Side-chain replacements in an antibody Fv against EthD

The starting design is an antibody Fv modelled against a mostly helical face of EthD, an ethyl tert-butyl ether degradation protein from Alphaproteobacteria.

Target: MIVRQAFFEGAIHSGREDAFKAYVANILMPMWLEFPGIREVRVLYAVERDEGAPAYPMVLWTQYDSREALAKALASPVRYESREATKGLLEMFDGHIHHHVFDLTLRG

Starting design: VH: QVQLVQSGAEVKKPGASVKVSCKASGYTSKISTSHWVRQAPGQGLEWMGYILNFLGLTKYNEKFKGKATMTSDTSASTAYMELSSLRSDDTAVYYCARLDIDDKGVREYWGQGTTVTVSS VL: DIVMTQSPSTLSASVGDRVTITCKASQSVTEFLAWYQQKPGKAPKLLISDASTLQSGVPSRFSGSGSGTEFTLTISSLQPDDFATYFCQQVYAGVQTFGQGTKLEIK

The two are predicted to dock like this:
Amino acid sequence: MIVRQAFFEGAIHSGREDAFKAYVANILMPMWLEFPGIREVRVLYAVERDEGAPAYPMVLWTQYDSREALAKALASPVRYESREATKGLLEMFDGHIHHHVFDLTLRG
Amino acid sequence: QVQLVQSGAEVKKPGASVKVSCKASGYTSKISTSHWVRQAPGQGLEWMGYILNFLGLTKYNEKFKGKATMTSDTSASTAYMELSSLRSDDTAVYYCARLDIDDKGVREYWGQGTTVTVSS
Amino acid sequence: DIVMTQSPSTLSASVGDRVTITCKASQSVTEFLAWYQQKPGKAPKLLISDASTLQSGVPSRFSGSGSGTEFTLTISSLQPDDFATYFCQQVYAGVQTFGQGTKLEIK
Repeated sequence: MIVRQAFFEGAIHSGREDAFKAYVANILMPMWLEFPGIREVRVLYAVERDEGAPAYPMVLWTQYDSREALAKALASPVRYESREATKGLLEMFDGHIHHHVFDLTLRG
Repeated sequence: QVQLVQSGAEVKKPGASVKVSCKASGYTSKISTSHWVRQAPGQGLEWMGYILNFLGLTKYNEKFKGKATMTSDTSASTAYMELSSLRSDDTAVYYCARLDIDDKGVREYWGQGTTVTVSS
Repeated sequence: DIVMTQSPSTLSASVGDRVTITCKASQSVTEFLAWYQQKPGKAPKLLISDASTLQSGVPSRFSGSGSGTEFTLTISSLQPDDFATYFCQQVYAGVQTFGQGTKLEIK
């Protein structure tokens, strides 16, 4: 199982937290769910971090069967549509998006 | 409070096209989508697609790709849906629905519907 | 596309009755389901979002429940204004399909 996470490093604009969450839920989430081969989507909002840790107001967590499945999803038309739609989200955000790919090997 | 007003009823011949408008008035959000929903006579509701107004990004139900073209004029707060190569089975009421997204959440508004009649 | 199947197609009831309308999805839509009311010649009206969230201005006799593949709309005490057609809609996938509708008629 392969997990791809998008880390939104930075800050949601003050007073825009509810609009940011609504945009994710109503615009982006339906697009992410249509990625070919996607098994699961999780949206995580930060509640706490260690002193000195980078701020990640949101993390997008996605799961695929394999690295090949992930590659097909990232090449899909809906992936490019979601990147365009993300521009609207970034109008409420100061920071950067980092993507990391993980091998999911153990589950509790 | 937002109000949506759609353009008036249209009678068309097969092969023609029609452009339906949906104008929002009142306080509107910058971030909004306009959805189009078809209802043929005596039938249920059928989702046609949406446009993300401020970005112009569209999502179509595959059934209507090539038939419908959605556009938006954000300066006029107006969404448009054009139907091409009309056939008699395109006869329906066409609704627009607008979702405004702001710091108060999501609010949904509907137009009154536009009847498009296609007859030979 | 995710197929939404409503039951019953037509429901006859009297004022004061408790009525229940069911919507089944061909695959899980989680909680991303809406219920609409439509009267003849009028646009649909959103009653419930996210399976159970009652919309502002909608009477509290309306309620929604369910998740995954099976959902219900309940009217606890039917009023004359409630005779209409009801639609579910999934907003989980990009193609946001409606159920075929349930017509609620006066008995």

Numbering is sequential along each chain, and binder residues are marked heavy or light. Heavy Ile31, Leu52, Phe54, Leu55 and Ile101 cover a patch that includes target Tyr23, Ile27, Ala85 and Met92. Heavy Lys30, Lys59 and Asp103 form salt bridges with target Glu91, Glu34 and Arg16, respectively, while the light chain meets target Met29, Leu33 and Glu34. Every structure and effect on binding here comes from computation, not experiment.

Each mutant is made from, and compared with, the best design so far, called the working design.

Problem: Is binding preserved in the heavy Leu52 to Ser mutant?

Solution: No, predicted binding is greatly reduced. In CDR-H2, leucine rests against target Ile27 and Ala85, whereas the mutant cannot be placed reliably. Small, polar serine probably leaves this nonpolar patch uncovered.

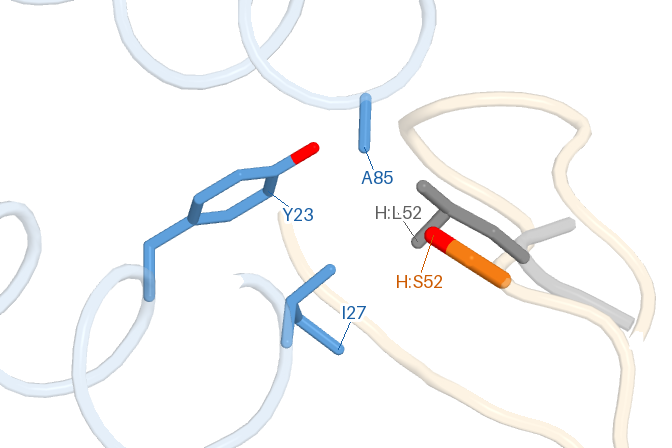
Heavy Leu52 to Ser, overlaid on the earlier pose, with the old side chain gray, the new one orange, and target Tyr23, Ile27 and Ala85 blue. Each close-up shows one of several predicted models, with close polar atoms joined by dashes; a bond that most other predictions lack is treated as absent in the text.

Problem: Is light Gly94 to Lys better, worse or the same for binding?

Solution: Far worse, by prediction. This CDR-L3 glycine hydrogen-bonds to target Glu34 through its backbone. Lysine might seem suited to an acidic neighbour, but the mutant has no dependable pose, so contacts cannot explain the loss.

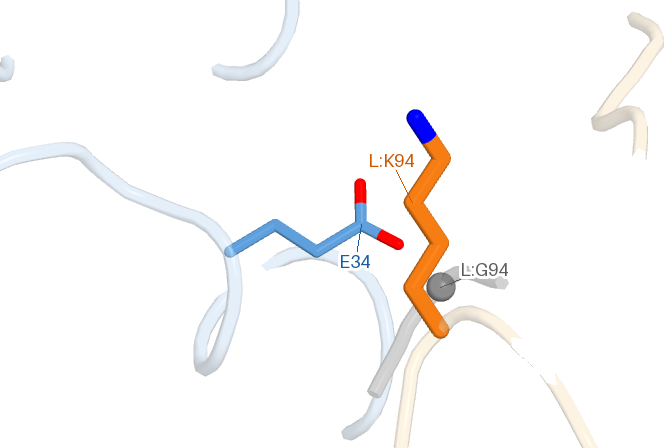
Light Gly94 to Lys, with target Glu34.

Problem: Does heavy Ile101 to Val compromise binding?

Solution: Yes, predicted binding suffers severely. Isoleucine in CDR-H3 lies against target Ala22 and Ile27, and with valine the binder's placement becomes uncertain. Valine is only one carbon smaller, which suggests that reach matters here.

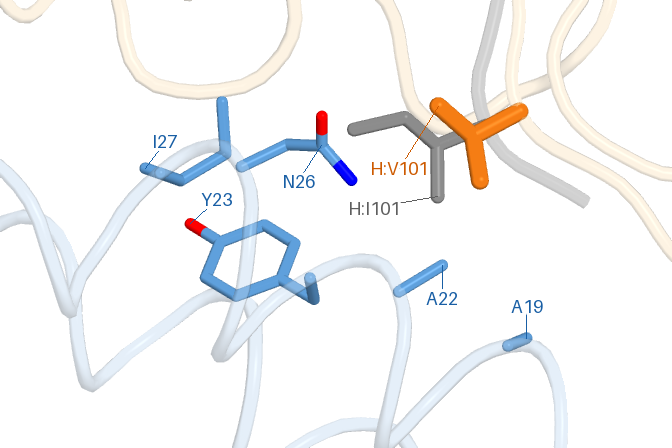
Heavy Ile101 to Val, overlaid on the earlier pose, with target Ala22, Tyr23 and Ile27.

Problem: How does heavy Lys59 to Asn alter recognition of the target?

Solution: Predicted recognition worsens sharply. The CDR-H2 lysine pairs with target Glu34, and no convincing complex emerges without it. Shorter, neutral asparagine cannot form that salt bridge, a likely reason for the loss.

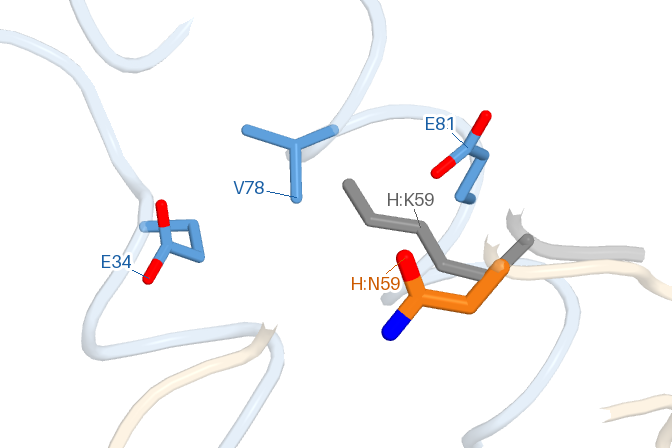
Heavy Lys59 to Asn, with target Glu34, Val78 and Glu81.

Problem: Is binding preserved in the light Phe32 to Arg mutant?

Solution: Preserved and greatly improved, by prediction. Phenylalanine in CDR-L1 leans on target Met29, while arginine hydrogen-bonds to target Asn26. A long hydrogen-bond donor seems to suit this spot better than an aromatic ring. Light Arg32 enters the working design.

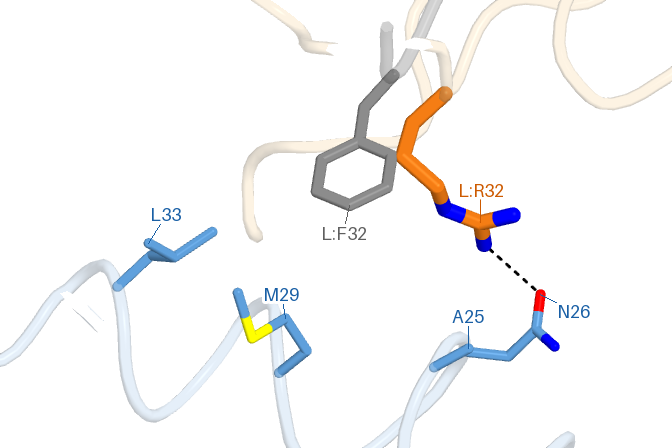
Light Phe32 to Arg, with target Asn26 and Met29.

Problem: Is heavy Lys59 to Tyr better, worse or the same for binding?

Solution: Far worse in the model. The salt bridge to target Glu34 disappears, and tyrosine only grazes target Glu34 and Glu81. With both a small and a large neutral replacement faring badly, positive charge looks important.

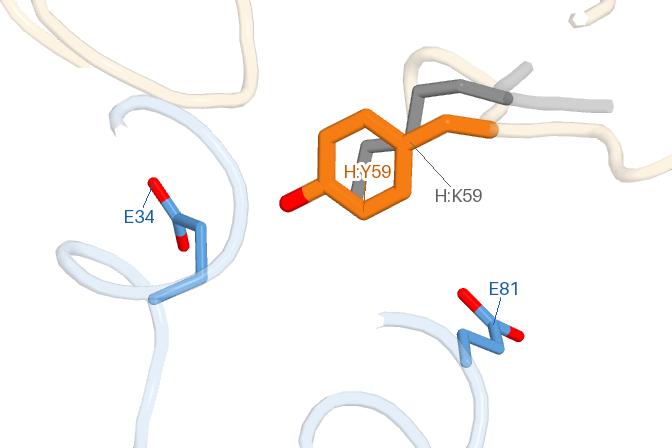
Heavy Lys59 to Tyr, with target Glu34 and Glu81.

Problem: Does heavy Ile31 to His compromise binding?

Solution: No, predicted binding roughly matches the working design. In CDR-H1, isoleucine contacts target Tyr23 and Met92. Histidine contacts target Tyr23 and Gly88, hydrogen-bonding to the Gly88 backbone and to target Glu91. Meanwhile, heavy Leu57 loses its packing against target Glu84. Gains and losses may cancel, and isoleucine stays.

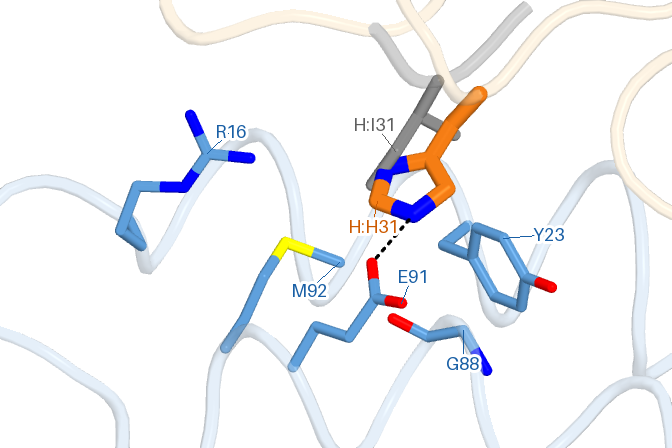
Heavy Ile31 to His, with target Tyr23, Gly88, Glu91 and Met92.

Problem: How does heavy Asp102 to Phe alter recognition?

Solution: Predicted recognition is essentially unchanged. This CDR-H3 aspartate skims target Asp18 and Ala19, and phenylalanine skims only the latter, so neither appears to contribute much. Light Gly94 regains a backbone hydrogen bond to target Glu34 that the working design lacks, but the replacement is not kept.

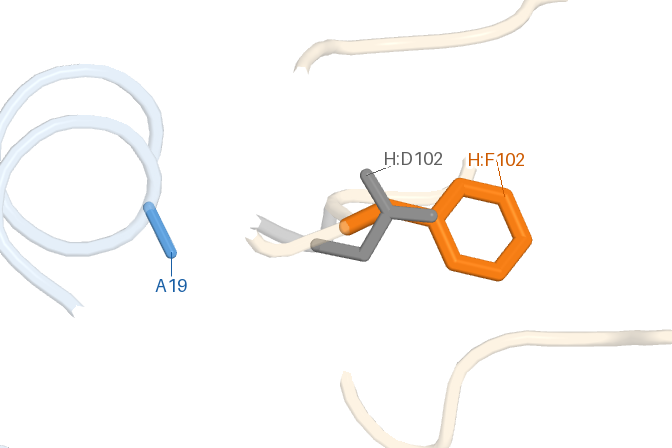
Heavy Asp102 to Phe, with target Ala19.

Problem: Is binding preserved in the heavy Leu52 to Glu mutant?

Solution: No, predicted binding is reduced. Leucine now sits against target Tyr23 and Ile27, whereas glutamate hardly reaches the latter. Like serine, it is probably too polar for this patch.

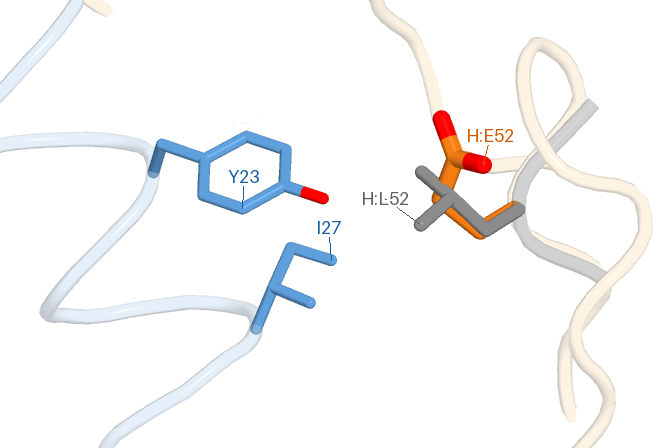
Heavy Leu52 to Glu, with target Tyr23 and Ile27.

Problem: Is light Gly94 to Arg better, worse or the same for binding?

Solution: Better, by prediction. Glycine only brushes target Pro30 and Glu34. Arginine lies along target Pro30, Met31 and Glu34 and forms salt bridges with target Glu34 and Glu81. Its broad guanidinium group may bridge these acids as lysine could not, although lysine was tried before light Arg32 was present. Light Arg94 joins the working design.

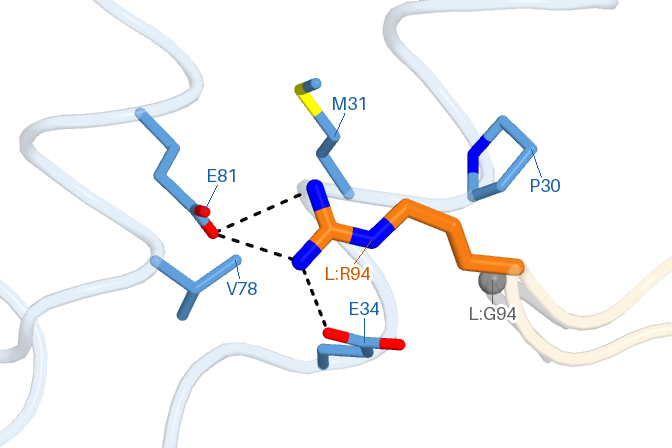
Light Gly94 to Arg, with target Pro30, Met31, Glu34 and Glu81.

Problem: Does light Arg32 to Glu compromise binding?

Solution: Yes, predicted binding falls steeply. The hydrogen bond to target Asn26 is lost, and glutamate finds no lasting contact. Being shorter and unable to donate a hydrogen bond, it presumably cannot stand in for arginine.

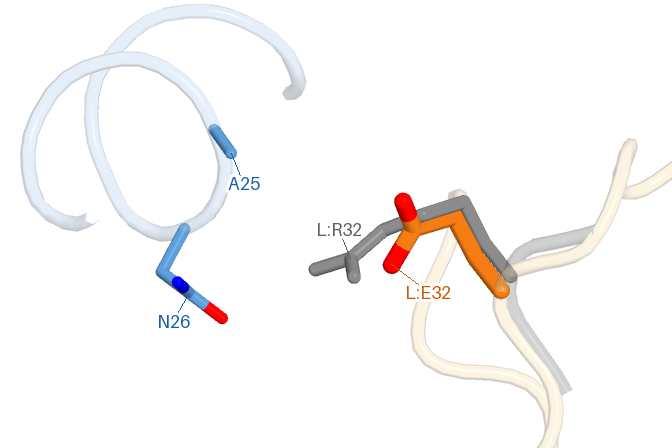
Light Arg32 to Glu, with target Ala25 and Asn26.

Problem: How does heavy Thr58 to Ile alter recognition?

Solution: Computed recognition stays about the same. Threonine in CDR-H2 scarcely meets target Glu81, and isoleucine has no consistent partner, so the position seems peripheral. Heavy Phe54 also loses its packing against target Tyr23, at no evident cost. Threonine stays.

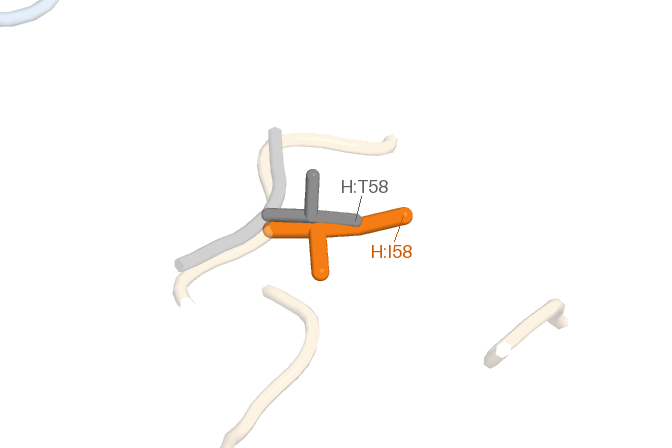
Heavy Thr58 to Ile, with no target residue near enough to draw.

Problem: Is binding preserved in the light Tyr92 to Glu mutant?

Solution: No, modelled binding is reduced. The CDR-L3 tyrosine covers target Leu33, while glutamate makes only glancing contact with target Pro30 and Leu33. These nonpolar residues probably prefer a ring to a carboxylate.

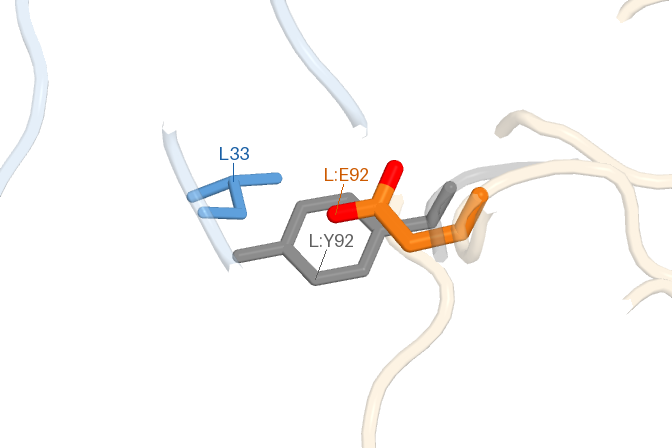
Light Tyr92 to Glu, with target Leu33.

Problem: Is light Arg94 to Phe better, worse or the same for binding?

Solution: Worse in the model. Phenylalanine still rests on target Pro30 and Glu34, but gives up target Met31 and the salt bridges. Heavy Lys59 picks up packing on target Met31 and a salt bridge to target Glu81, apparently without making up the difference. Bulk alone seems insufficient.

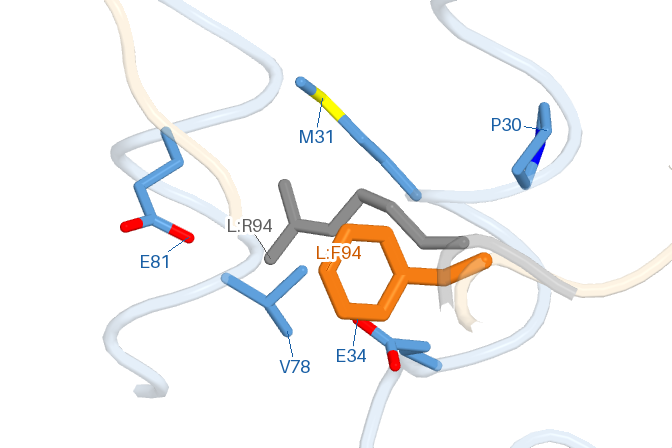
Light Arg94 to Phe, with target Pro30, Met31, Glu34 and Glu81.

Problem: Does heavy Asp103 to Tyr compromise binding?

Solution: No, predicted binding is about level. The CDR-H3 aspartate's salt bridge with target Arg16 gives way to faint contacts with target Gly15, Asp18 and Ala19. That bridge may be worth little, as is common where water competes for the charges. Aspartate stays.

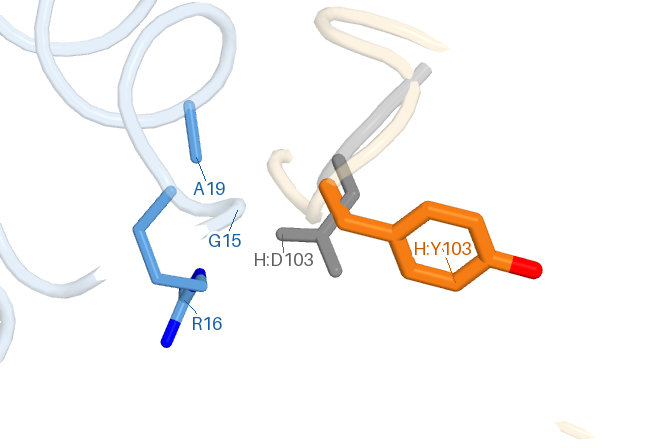
Heavy Asp103 to Tyr, with target Gly15, Arg16 and Ala19.

Problem: How does heavy Asp103 to Ser alter recognition?

Solution: Predicted recognition is much the same. Serine also loses the salt bridge, merely skirting target Gly15, Arg16, Asp18 and Ala19. Neither size nor charge appears critical here, and the working design is unchanged.

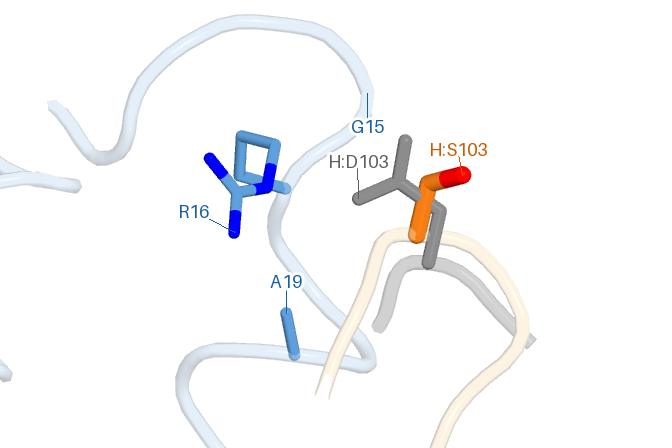
Heavy Asp103 to Ser, with target Gly15, Arg16 and Ala19.

Problem: Is binding preserved in the heavy Leu55 to Lys mutant?

Solution: Yes, predicted binding is essentially preserved. Leucine in CDR-H2 sits on target Ala85, while lysine passes lightly by target Glu84, Lys87 and Gly88. The position is probably open enough to accommodate a charge. Leucine stays.

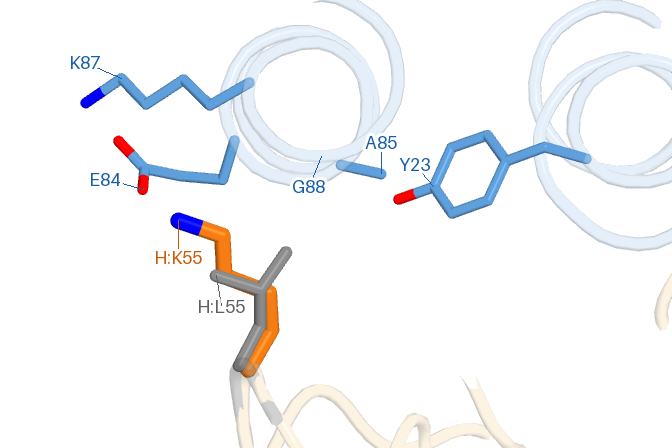
Heavy Leu55 to Lys, with target Glu84, Ala85, Lys87 and Gly88.

Problem: Is heavy Phe54 to Ile better, worse or the same for binding?

Solution: About the same, by prediction. The CDR-H2 ring lies against target Tyr23 and Gly88, whereas isoleucine holds no stable contact. The contacts do not explain why this costs so little. Phenylalanine stays.

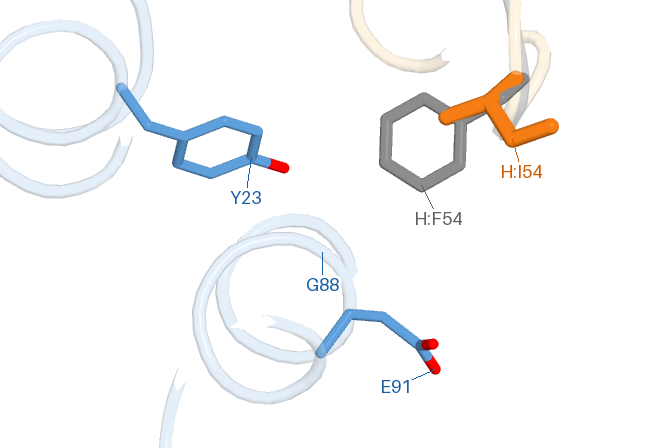
Heavy Phe54 to Ile, with target Tyr23, Gly88 and Glu91.

The best design overall carries light Phe32 to Arg and light Gly94 to Arg. Its interface is modelled with confidence, and its predicted binding is far better than that of the start.

Final design: VH: QVQLVQSGAEVKKPGASVKVSCKASGYTSKISTSHWVRQAPGQGLEWMGYILNFLGLTKYNEKFKGKATMTSDTSASTAYMELSSLRSDDTAVYYCARLDIDDKGVREYWGQGTTVTVSS VL: DIVMTQSPSTLSASVGDRVTITCKASQSVTERLAWYQQKPGKAPKLLISDASTLQSGVPSRFSGSGSGTEFTLTISSLQPDDFATYFCQQVYARVQTFGQGTKLEIK

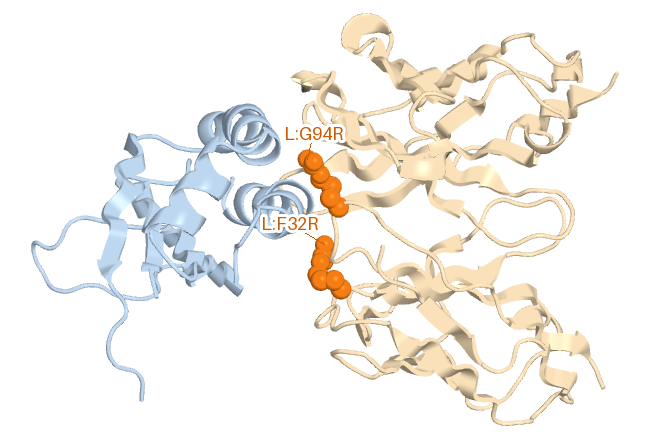
The whole final complex, with the target pale blue, the binder pale orange and the side chains that differ from the start as orange spheres.

Against this target, the predictions favor nonpolar side chains of sufficient reach around target Ile27: leucine at heavy 52 and isoleucine at heavy 101. They favor lysine at heavy 59 and arginine at light 94 facing the acidic patch of target Glu34 and Glu81, arginine at light 32 for target Asn26, and tyrosine at light 92 over target Leu33. Heavy 31, 54, 55, 58, 102 and 103 tolerate the replacements tried, without clear gain.

The predictions argue against polar residues at heavy 52, shortening heavy 101, neutral residues at heavy 59, and glutamate at light 32 or 92. At light 94, neither charge nor bulk alone appears enough, and the favored side chain both packs against the helix and reaches the target's glutamates.